Biochemist: The target is a DUF1488 domain-containing protein from Bradyrhizobium, and the binder is an antibody Fv.

Target: MLHSIKTTRFNVTVRRIATGCDFHISLFARDEATACERAKDRARFAEGISRAKLATLEANGIAVFRVVSSGISPDQSRPVGKAPRPLAFPPLN

Starting antibody: VH: QVQLVQSGAEVKKPGASVKVSCKASGYTFLSSSINWVRQAPRQGLEWMGMIVVRFNVIRYAQKFKDRVTMTRDTSTSTVYMELSSLRSEDTAVYYCARLNQENRYLGFDYWGQGTLVTVSS VL: DIVMTQTPLSLSVTPGQPASISCRSSESVVDDKGKTKLYWYLHKPGQPPQLLIYLASNRFSGVPDRFSGSGSGTDFTLKISRVEAEDVGVYYCMQNLKSPPTFGGGTKVEIK

Backbone model:
């Protein structure tokens, strides 16, 4: 039997450094560090940037996203019922 | 077949709040973002913000960031935009518009019918 | 913010005649893959706005072939080869290269 992993809802604000645009992300994670890394990945998704492209930019010394703020959300309510299955996104053509 | 249906027109006093709904049908709700755009009388179209539904990623236009809240309810395929501290210049038609995250090059491909919000003393 | 400037503000067109609408952006709307993030919309009276043209020149599904888009960089044109009564409304260009997405001021098309 797997132990239940205790998670907490975090509110994270991520900035696209090049544009100054802020993304507000609320998600459950084991800790704040994990919440911040997942939030940056969600901001990447929202901007349509592939993980490969992000990795290339970072390998060339270009910082793409920065966490501006993070903290525990006052709203810890969880969705009722079965979580939606993650969707596969085909490559853009 | 894709359809975005918005809540009905509202009349509000200055200082109040309004919450406009946008119910999606005919497509996979989680594969989209919903953008909010308004048009005040004699003015152009103005983007207010967006929500990427799958991951609840929210971005607000700078002008509205302190007064707007966008939320989603995946069980009803509905997004909401709430604008607080209403002023007379907030009188406008408010639209929701879809961006398909699986084909972002289409831009805002389907729009709701619009919701007139009138703010008057 | 990228400023989108449309001309003319209005057109009055005899049915069956062509119409041409111009849109100019304050900076390039071409992305790093060469895609031109420029869109045309029609807002007919009593209806939701509808997408006509995406990526400057591609007709959206169901859009008649009398509509065509062209241009590059910062200068764009929407052409209607033969205006019909059902084409009445306000036409908008939009850029979606940089946040915030921004719209032109609109061009009202009427029938003479």
């Amino acid at each position: 039997m797997l132990h239940s992993i205790k998670t907490t809802r975090f509110n994270v604000t991520v900035r696209r450094i090049a544009t100054g645009c802020d993304f507000h992300i609320s998600l459950f994670a084991r800790d704040e560090a994990t919440a911040c890394e997942r939030a940056k990945d969600r901001a990447r998704f929202a901007e349509g940037i592939s993980r490969a492209k992000l990795a290339t930019l970072e390998a060339n010394g270009i910082a793409v996203f920065r966490v501006v703020s993070s903290g525990i959300s006052p709203d810890q309510s969880r969705p009722v019922g079965k979580a939606p299955r993650p969707l596969a996104f085909p490559p853009l053509n | 077949q894709v359809q975005l249906v918005q809540s009905g027109a509202e009349v509000k006093k200055p200082g109040a709040s309004v919450k406009v709904s946008c119910k999606a049908s005919g497509y996979t709700f989680l594969s989209s973002s919903i953008n909010w755009v308004r048009q005040a009388p004699r003015q152009g179209l103005e983007w207010m913000g967006m929500i990427v539904v799958r991951f609840n990623v929210i971005r607000y236009a700078q002008k509205f960031k302190d007064r707007v809240t966008m939320t989603r309810d995946t069980s009803t395929s509905t997004v909401y935009m709430e604008l607080s501290s209403l002023r007379s210049e907030d009188t406008a038609v408010y639209y929701c518009a879809r961006l398909n995250q699986e084909n972002r090059y289409l831009g805002f491909d389907y729009w709701g019918q619009g919701t007139l919000v009138t703010v008057s003393s | 913010d990228i400023v989108m400037t449309q001309t003319p503000l209005s057109l009055s067109v005899t049915p069956g005649q062509p119409a041409s609408i111009s849109c100019r952006s304050s900076e390039s709307v071409v992305d790093d893959k060469g895609k031109t993030k420029l869109y045309w919309y029609l807002h007919k009276p009593g209806q939701p706005p509808q997408l006509l043209i995406y990526l400057a020149s591609n007709r959206f599904s169901g859009v008649p072939d009398r509509f065509s888009g062209s241009g590059s960089g910062t200068d764009f044109t929407l052409k209607i080869s033969r205006v019909e009564a059902e084409d009445v409304g306000v036409y908008y260009c939009m850029q979606n290269l940089k946040s915030p997405p921004t719209f032109g001021g609109g061009t009202k098309v009427e029938i003479k």

Where do they meet?

Structural biologist: At a target strand, a helix and a proline-rich loop. Structures and binding effects alike are computed with a model, not measured. Numbering runs sequentially along each chain, without an antibody scheme.

Biochemist: Would heavy-chain Arg54Lys with light-chain Asp31Asn compromise the antibody's hold?

Structural biologist: Unlikely; the predicted hold stays about the same, so neither is kept. Arg54 hydrogen-bonds to the target's Leu87 backbone and rests against Leu87 and Phe89, whereas lysine only grazes Phe45. Those arginine contacts seem dispensable. Light-chain position 31 has no lasting contact either way.

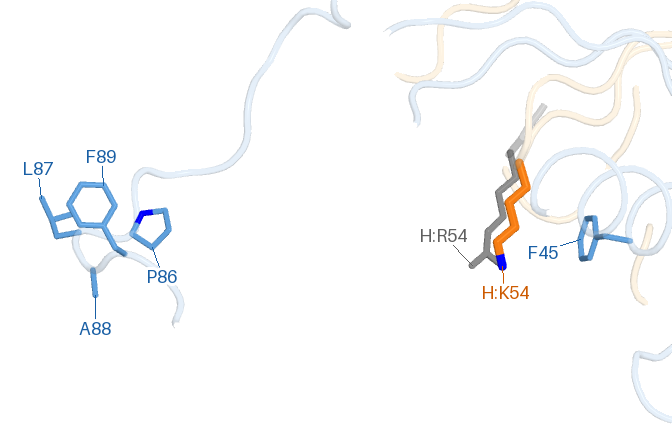
Heavy-chain Arg54Lys, with the old side chain gray, the new one orange, and target residues including Phe45, Leu87 and Phe89 blue. Dashes in these pictures mark polar contacts in a single prediction; some don't hold up in repeat predictions, and the text doesn't count them.

Biochemist: Does heavy-chain Phe55Trp with Glu102Phe improve on the best design so far?

Structural biologist: No, predicted binding is on a par, and the starting design stays. Tryptophan preserves the backbone hydrogen bond to target Arg42 and the packing against Arg42 and Phe45. Phenylalanine, like glutamate, meets target Phe89 and Pro90. Neither finds new partners.

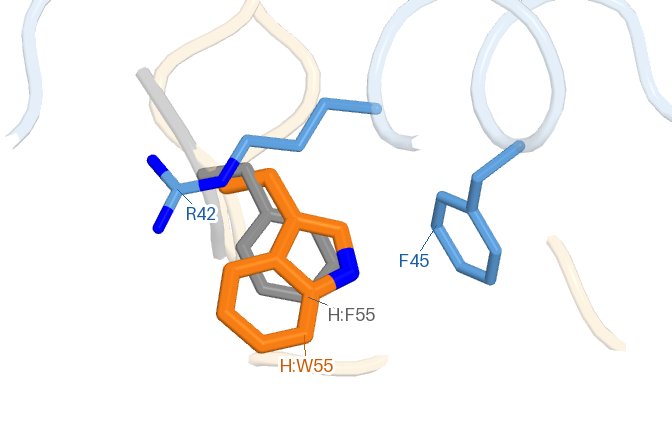
Heavy-chain Phe55Trp beside target Arg42 and Phe45.

Biochemist: Is heavy-chain Phe55Thr with Val57Glu a help, a hindrance or neither?

Structural biologist: A large predicted hindrance. The antibody can no longer be placed reliably, so its new contacts are unknown. Val57 normally nestles among target Phe23, Ile25, Arg42 and Ala46. Charge in that largely nonpolar patch could be costly, as could losing the ring at 55.

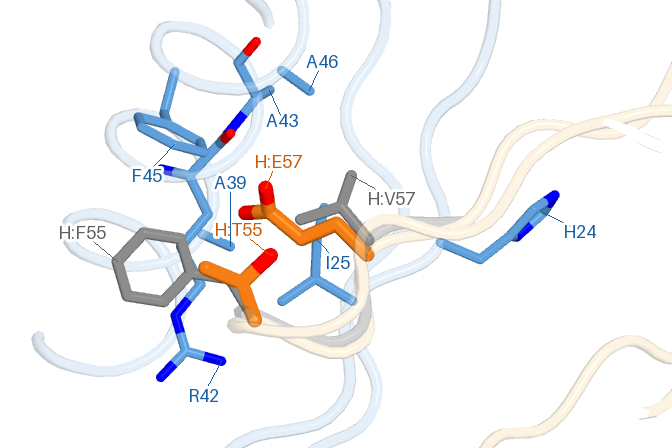
Heavy-chain Val57Glu and Phe55Thr, overlaid on the earlier pose, near target Ile25, Arg42 and Phe45.

Biochemist: Should I prioritize heavy-chain Asn56Tyr with Gln101Tyr?

Structural biologist: Yes, predicted binding rises, and both carry forward. Asn56 only skims the target strand, while tyrosine lies against Ser26 and forms a backbone-to-backbone hydrogen bond with it. Tyr101 maintains contact with target Phe45. Heavy-chain Arg59 gains target Cys21, although heavy-chain Arg54 and Arg104 lose hydrogen bonds. Better strand pairing may contribute, but neither mutation is isolated.

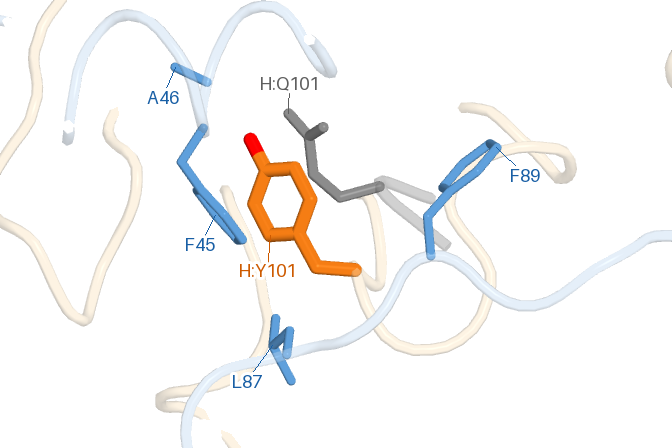
Heavy-chain Gln101Tyr near target Phe45, Ala46 and Phe89.

Biochemist: In what direction, if any, would heavy-chain Leu30Thr with Tyr56Gly move binding?

Structural biologist: Sharply downward, in the prediction. Position 30 loses target Pro84, and position 56 gives up its bond and packing with target Ser26, merely brushing His24. Flexible glycine may hold the strand pairing poorly.

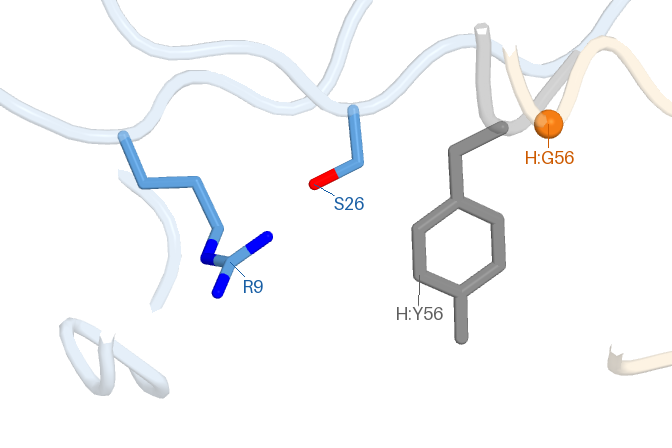
Heavy-chain Tyr56Gly near target Arg9 and Ser26.

Biochemist: Would heavy-chain Leu30Thr with Val52Leu compromise the hold?

Structural biologist: Unlikely; it is predicted to tighten, making this the best design so far. Leu52 reaches target Ala46 as well as Phe45, perhaps filling space better than valine, and heavy-chain Arg104 regains its bond to the Ala46 backbone. Thr30 trades target Pro84 for a faint touch on Leu87. Its tolerance here implicates glycine in the previous decline.

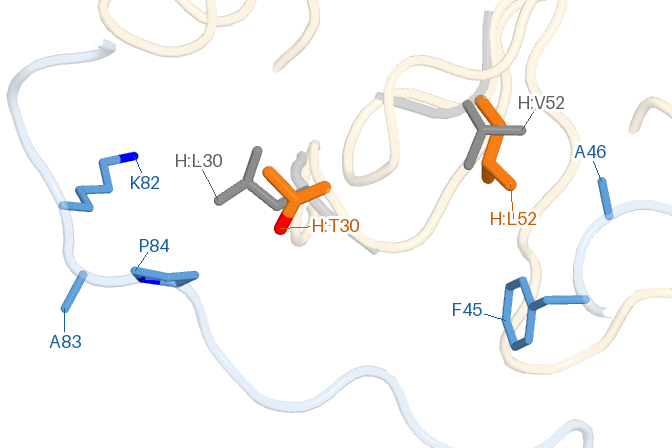
Heavy-chain Val52Leu and Leu30Thr with target Phe45, Ala46 and Pro84.

Biochemist: Does heavy-chain Tyr101Gln with Arg104Ser improve on that?

Structural biologist: No, predicted binding declines steeply. Tyr101 covers target Phe45 and Ala46 while Arg104 hydrogen-bonds to their backbone. Glutamine and serine just graze target Ala88 and Pro90, respectively, so CDR-H3 apparently loses its grip on the helix.

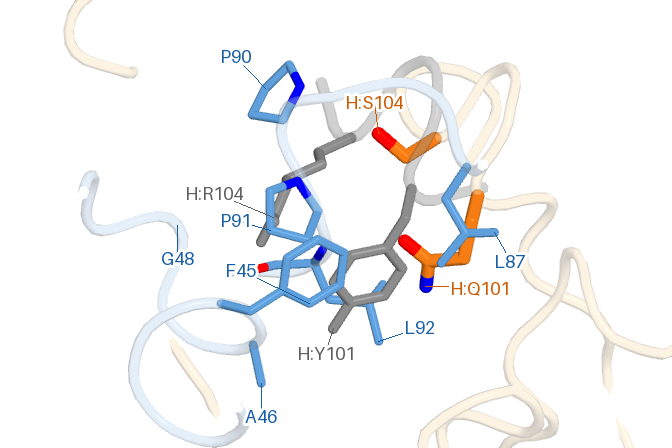
Heavy-chain Tyr101Gln and Arg104Ser with target Phe45, Ala46 and Pro90.

Biochemist: What is your verdict on heavy-chain Phe55Leu with Val57Phe?

Structural biologist: A major hindrance, as modelled. No dependable arrangement emerges to replace the packing on target Phe23, Ile25, Arg42 and Phe45. Both replacements are hydrophobic, so shape probably matters: phenylalanine may crowd valine's niche, or leucine may substitute poorly for a ring.

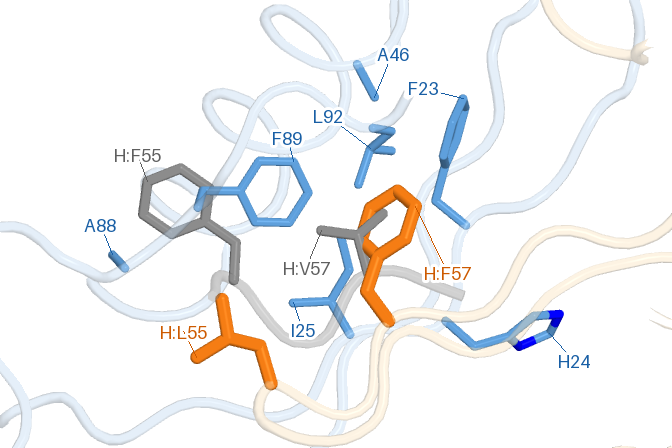
Heavy-chain Val57Phe and Phe55Leu with target Phe23, Ile25 and Phe89.

Biochemist: Should I prioritize heavy-chain Tyr101Gln with Tyr105Asp?

Structural biologist: No, expected binding falls a long way. Gln101 retains target Phe45 but loses Ala46, and Asp105 abandons target Leu92 and Asn93. The antibody shifts, and heavy-chain Arg54 and Arg104 lose bonds to the target backbone at Arg85 and Phe45. Either mutation could be responsible.

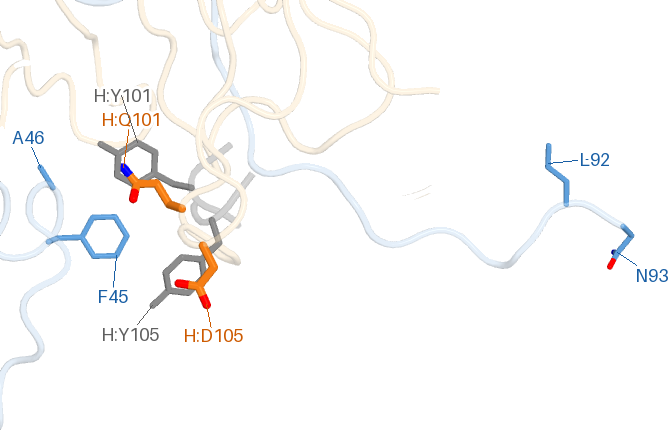
Heavy-chain Tyr101Gln and Tyr105Asp with target Phe45, Ala46, Leu92 and Asn93.

Biochemist: Which way, if any, would heavy-chain Phe55Tyr with Arg59Phe move binding?

Structural biologist: Far downward, by prediction. Arg59 lies against target Cys21 and Phe23 and forms a salt bridge with Glu47, which phenylalanine cannot do. The antibody sits differently, with Phe59 on target Ile25, Arg42 and Leu92, and Tyr55 moved from the helix to the loop. The charge pair may help set the orientation.

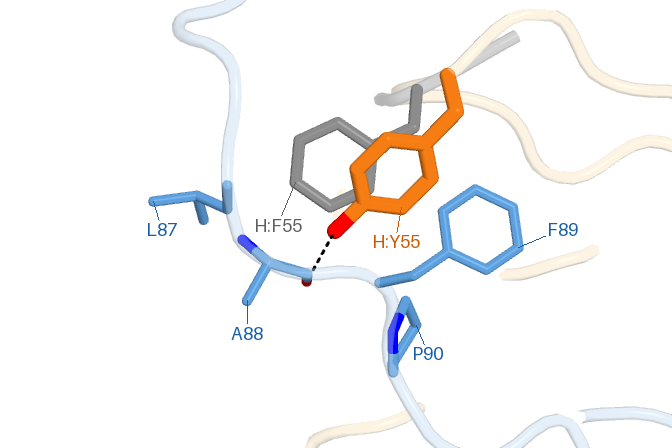
Heavy-chain Phe55Tyr, with the old binder overlaid on the new pose, near target Leu87, Ala88, Phe89 and Pro90.

Biochemist: Would heavy-chain Arg59Lys with Tyr101Lys compromise the hold?

Structural biologist: Yes, the modelled hold weakens. Lys59 preserves arginine's packing and salt bridge, but Lys101 leaves target Phe45 and Ala46 for Phe89. Losing the ring against the helix seems the likelier cause.

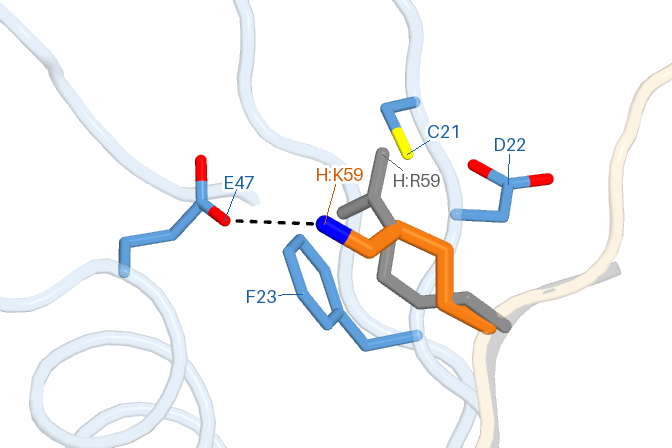
Heavy-chain Arg59Lys beside target Cys21, Phe23 and Glu47.

Biochemist: Does heavy-chain Arg54Tyr with Tyr105Asp improve on the best design so far?

Structural biologist: Yes, predicted binding improves, and both are kept. Arg54 bonds to the target's Arg85 backbone and touches Pro86 and Leu87; tyrosine instead lies against Arg85, Pro86 and Phe89, plausibly because rings pack well with proline and phenylalanine. Heavy-chain Ser31, Leu52 and Phe55 also gain contacts with that loop. Asp105 again loses its partners, which hints that Tyr101Gln drove the decline in their earlier pairing.

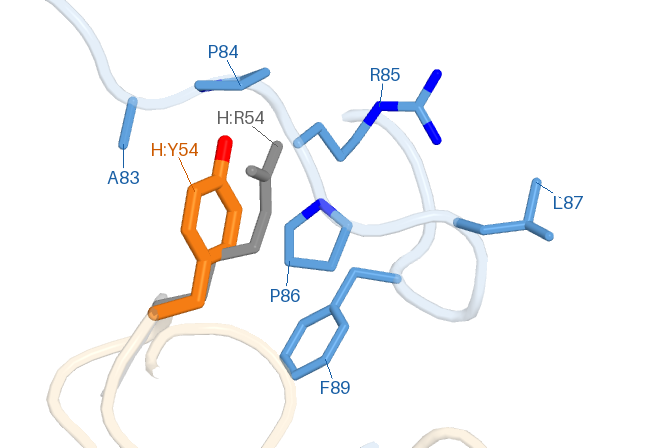
Heavy-chain Arg54Tyr beside target Arg85, Pro86 and Phe89.

Biochemist: Is heavy-chain Ile58Met with Arg59Lys a help, a hindrance or neither?

Structural biologist: Neither, really, in the prediction, so they are not adopted. Met58 keeps the backbone pairing with target His24 and adds packing there. Lys59 again retains target Cys21, Phe23 and Glu47, suggesting that either long, positive side chain serves.

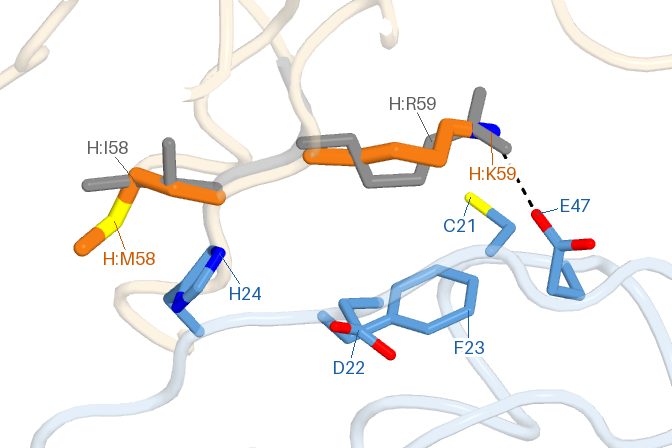
Heavy-chain Arg59Lys and Ile58Met with target Phe23, His24 and Glu47.

Biochemist: Should I prioritize heavy-chain Ser31Phe with Tyr56Ser?

Structural biologist: No, computed binding falls. Phe31 touches target Pro86 just as serine does, while Ser56 loses the hydrogen bond and packing with target Ser26. That loss probably outweighs the new contacts of heavy-chain Tyr54 and Phe55 with target Leu92.

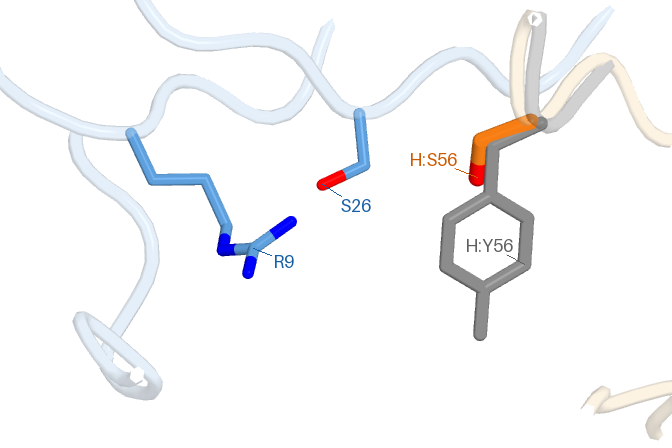
Heavy-chain Tyr56Ser near target Arg9 and Ser26.

Biochemist: In what direction, if any, would heavy-chain Phe55Ala with Tyr56Ala move binding?

Structural biologist: Steeply downward, as modelled. Ala55 keeps its backbone bond to target Arg42 but loses Phe45 and Pro90, and Ala56 no longer pairs with target Ser26. Neighboring loop contacts also disappear. Methyl groups seem too small to stand in for these rings.

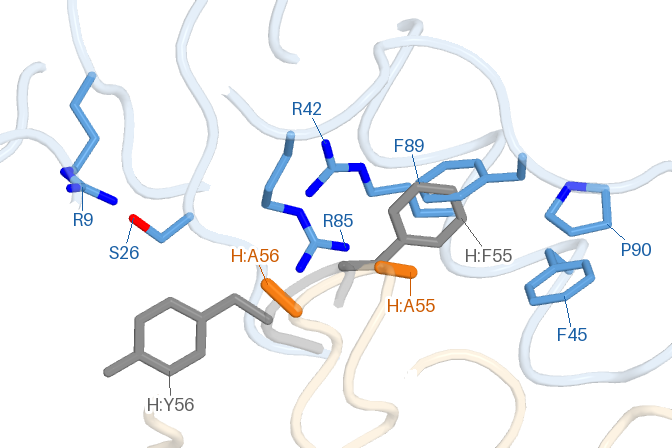
Heavy-chain Phe55Ala and Tyr56Ala with target Ser26, Arg42, Phe45 and Phe89.

Biochemist: Would heavy-chain Tyr54Arg with Tyr56Asn compromise the hold?

Structural biologist: Yes, it is expected to loosen. Arg54 exchanges tyrosine's loop packing for a bond to the target's Leu87 backbone, and Asn56 lets go of the pairing with target Ser26. Both restore starting residues, and either could contribute.

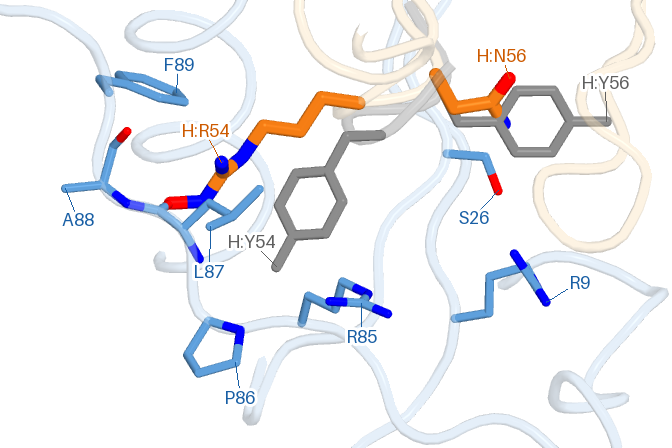
Heavy-chain Tyr54Arg and Tyr56Asn with target Ser26, Pro86 and Leu87.

Biochemist: Does heavy-chain Tyr54Arg with Tyr56Asp improve on the best design so far?

Structural biologist: No, predicted binding declines greatly. Arg54 retains only target Phe89, Asp56 scarcely reaches the strand, and heavy-chain Tyr101 loses its bond to the target's Ala46 backbone. Only position 56 differs from the previous design, so aspartate appears less suitable than asparagine, perhaps because its charge is costly to shield from water.

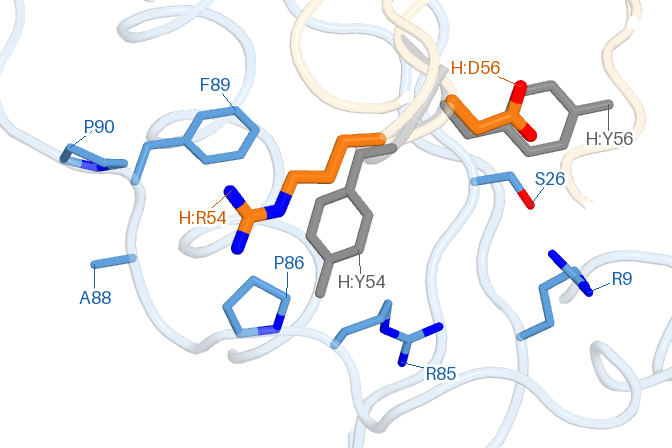
Heavy-chain Tyr54Arg and Tyr56Asp with target Ser26, Pro86 and Phe89.

Biochemist: Which design is best overall?

Structural biologist: The one with heavy-chain Leu30Thr, Val52Leu, Arg54Tyr, Asn56Tyr, Gln101Tyr and Tyr105Asp. It is predicted to bind far better than the start, with a confidently modelled interface.

Its sequence: VH: QVQLVQSGAEVKKPGASVKVSCKASGYTFTSSSINWVRQAPRQGLEWMGMILVYFYVIRYAQKFKDRVTMTRDTSTSTVYMELSSLRSEDTAVYYCARLNYENRDLGFDYWGQGTLVTVSS VL: DIVMTQTPLSLSVTPGQPASISCRSSESVVDDKGKTKLYWYLHKPGQPPQLLIYLASNRFSGVPDRFSGSGSGTDFTLKISRVEAEDVGVYYCMQNLKSPPTFGGGTKVEIK

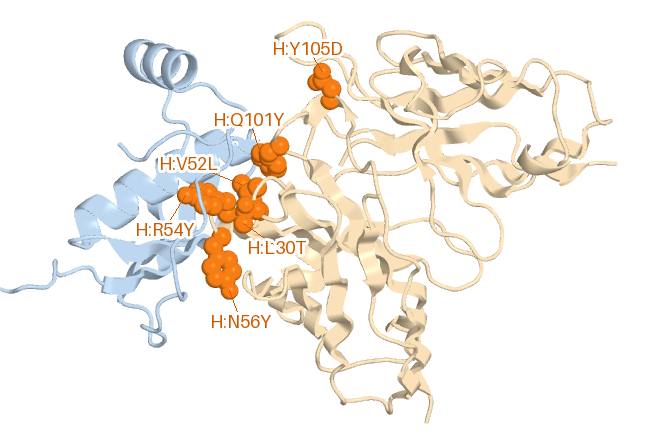
The whole final complex, with the target pale blue, the antibody pale orange and side chains that differ from the start as orange spheres.

Biochemist: So what does this target want from a binder?

Structural biologist: The predictions favor a heavy-chain CDR-H2 that pairs backbones with target His24 and Ser26 through positions 58 and 56, with isoleucine or methionine at 58 and tyrosine at 56. Alongside, they favor compact Val57 and a positive residue at 59 facing target Glu47. Heavy-chain Leu52 and aromatic residues at 54, 55 and 101 cover the helix and loop around target Phe45 and Phe89, while heavy-chain Arg104 bonds to the helix backbone. Light-chain Asp32 pairs with target Lys53, though its importance is untested.

The predictions disfavor small or acidic residues at heavy-chain 56, nonaromatic ones at 55 or 101, charge or bulk at 57, and losing the charge at 59. Because the mutations come in pairs, these preferences for individual positions remain inferences.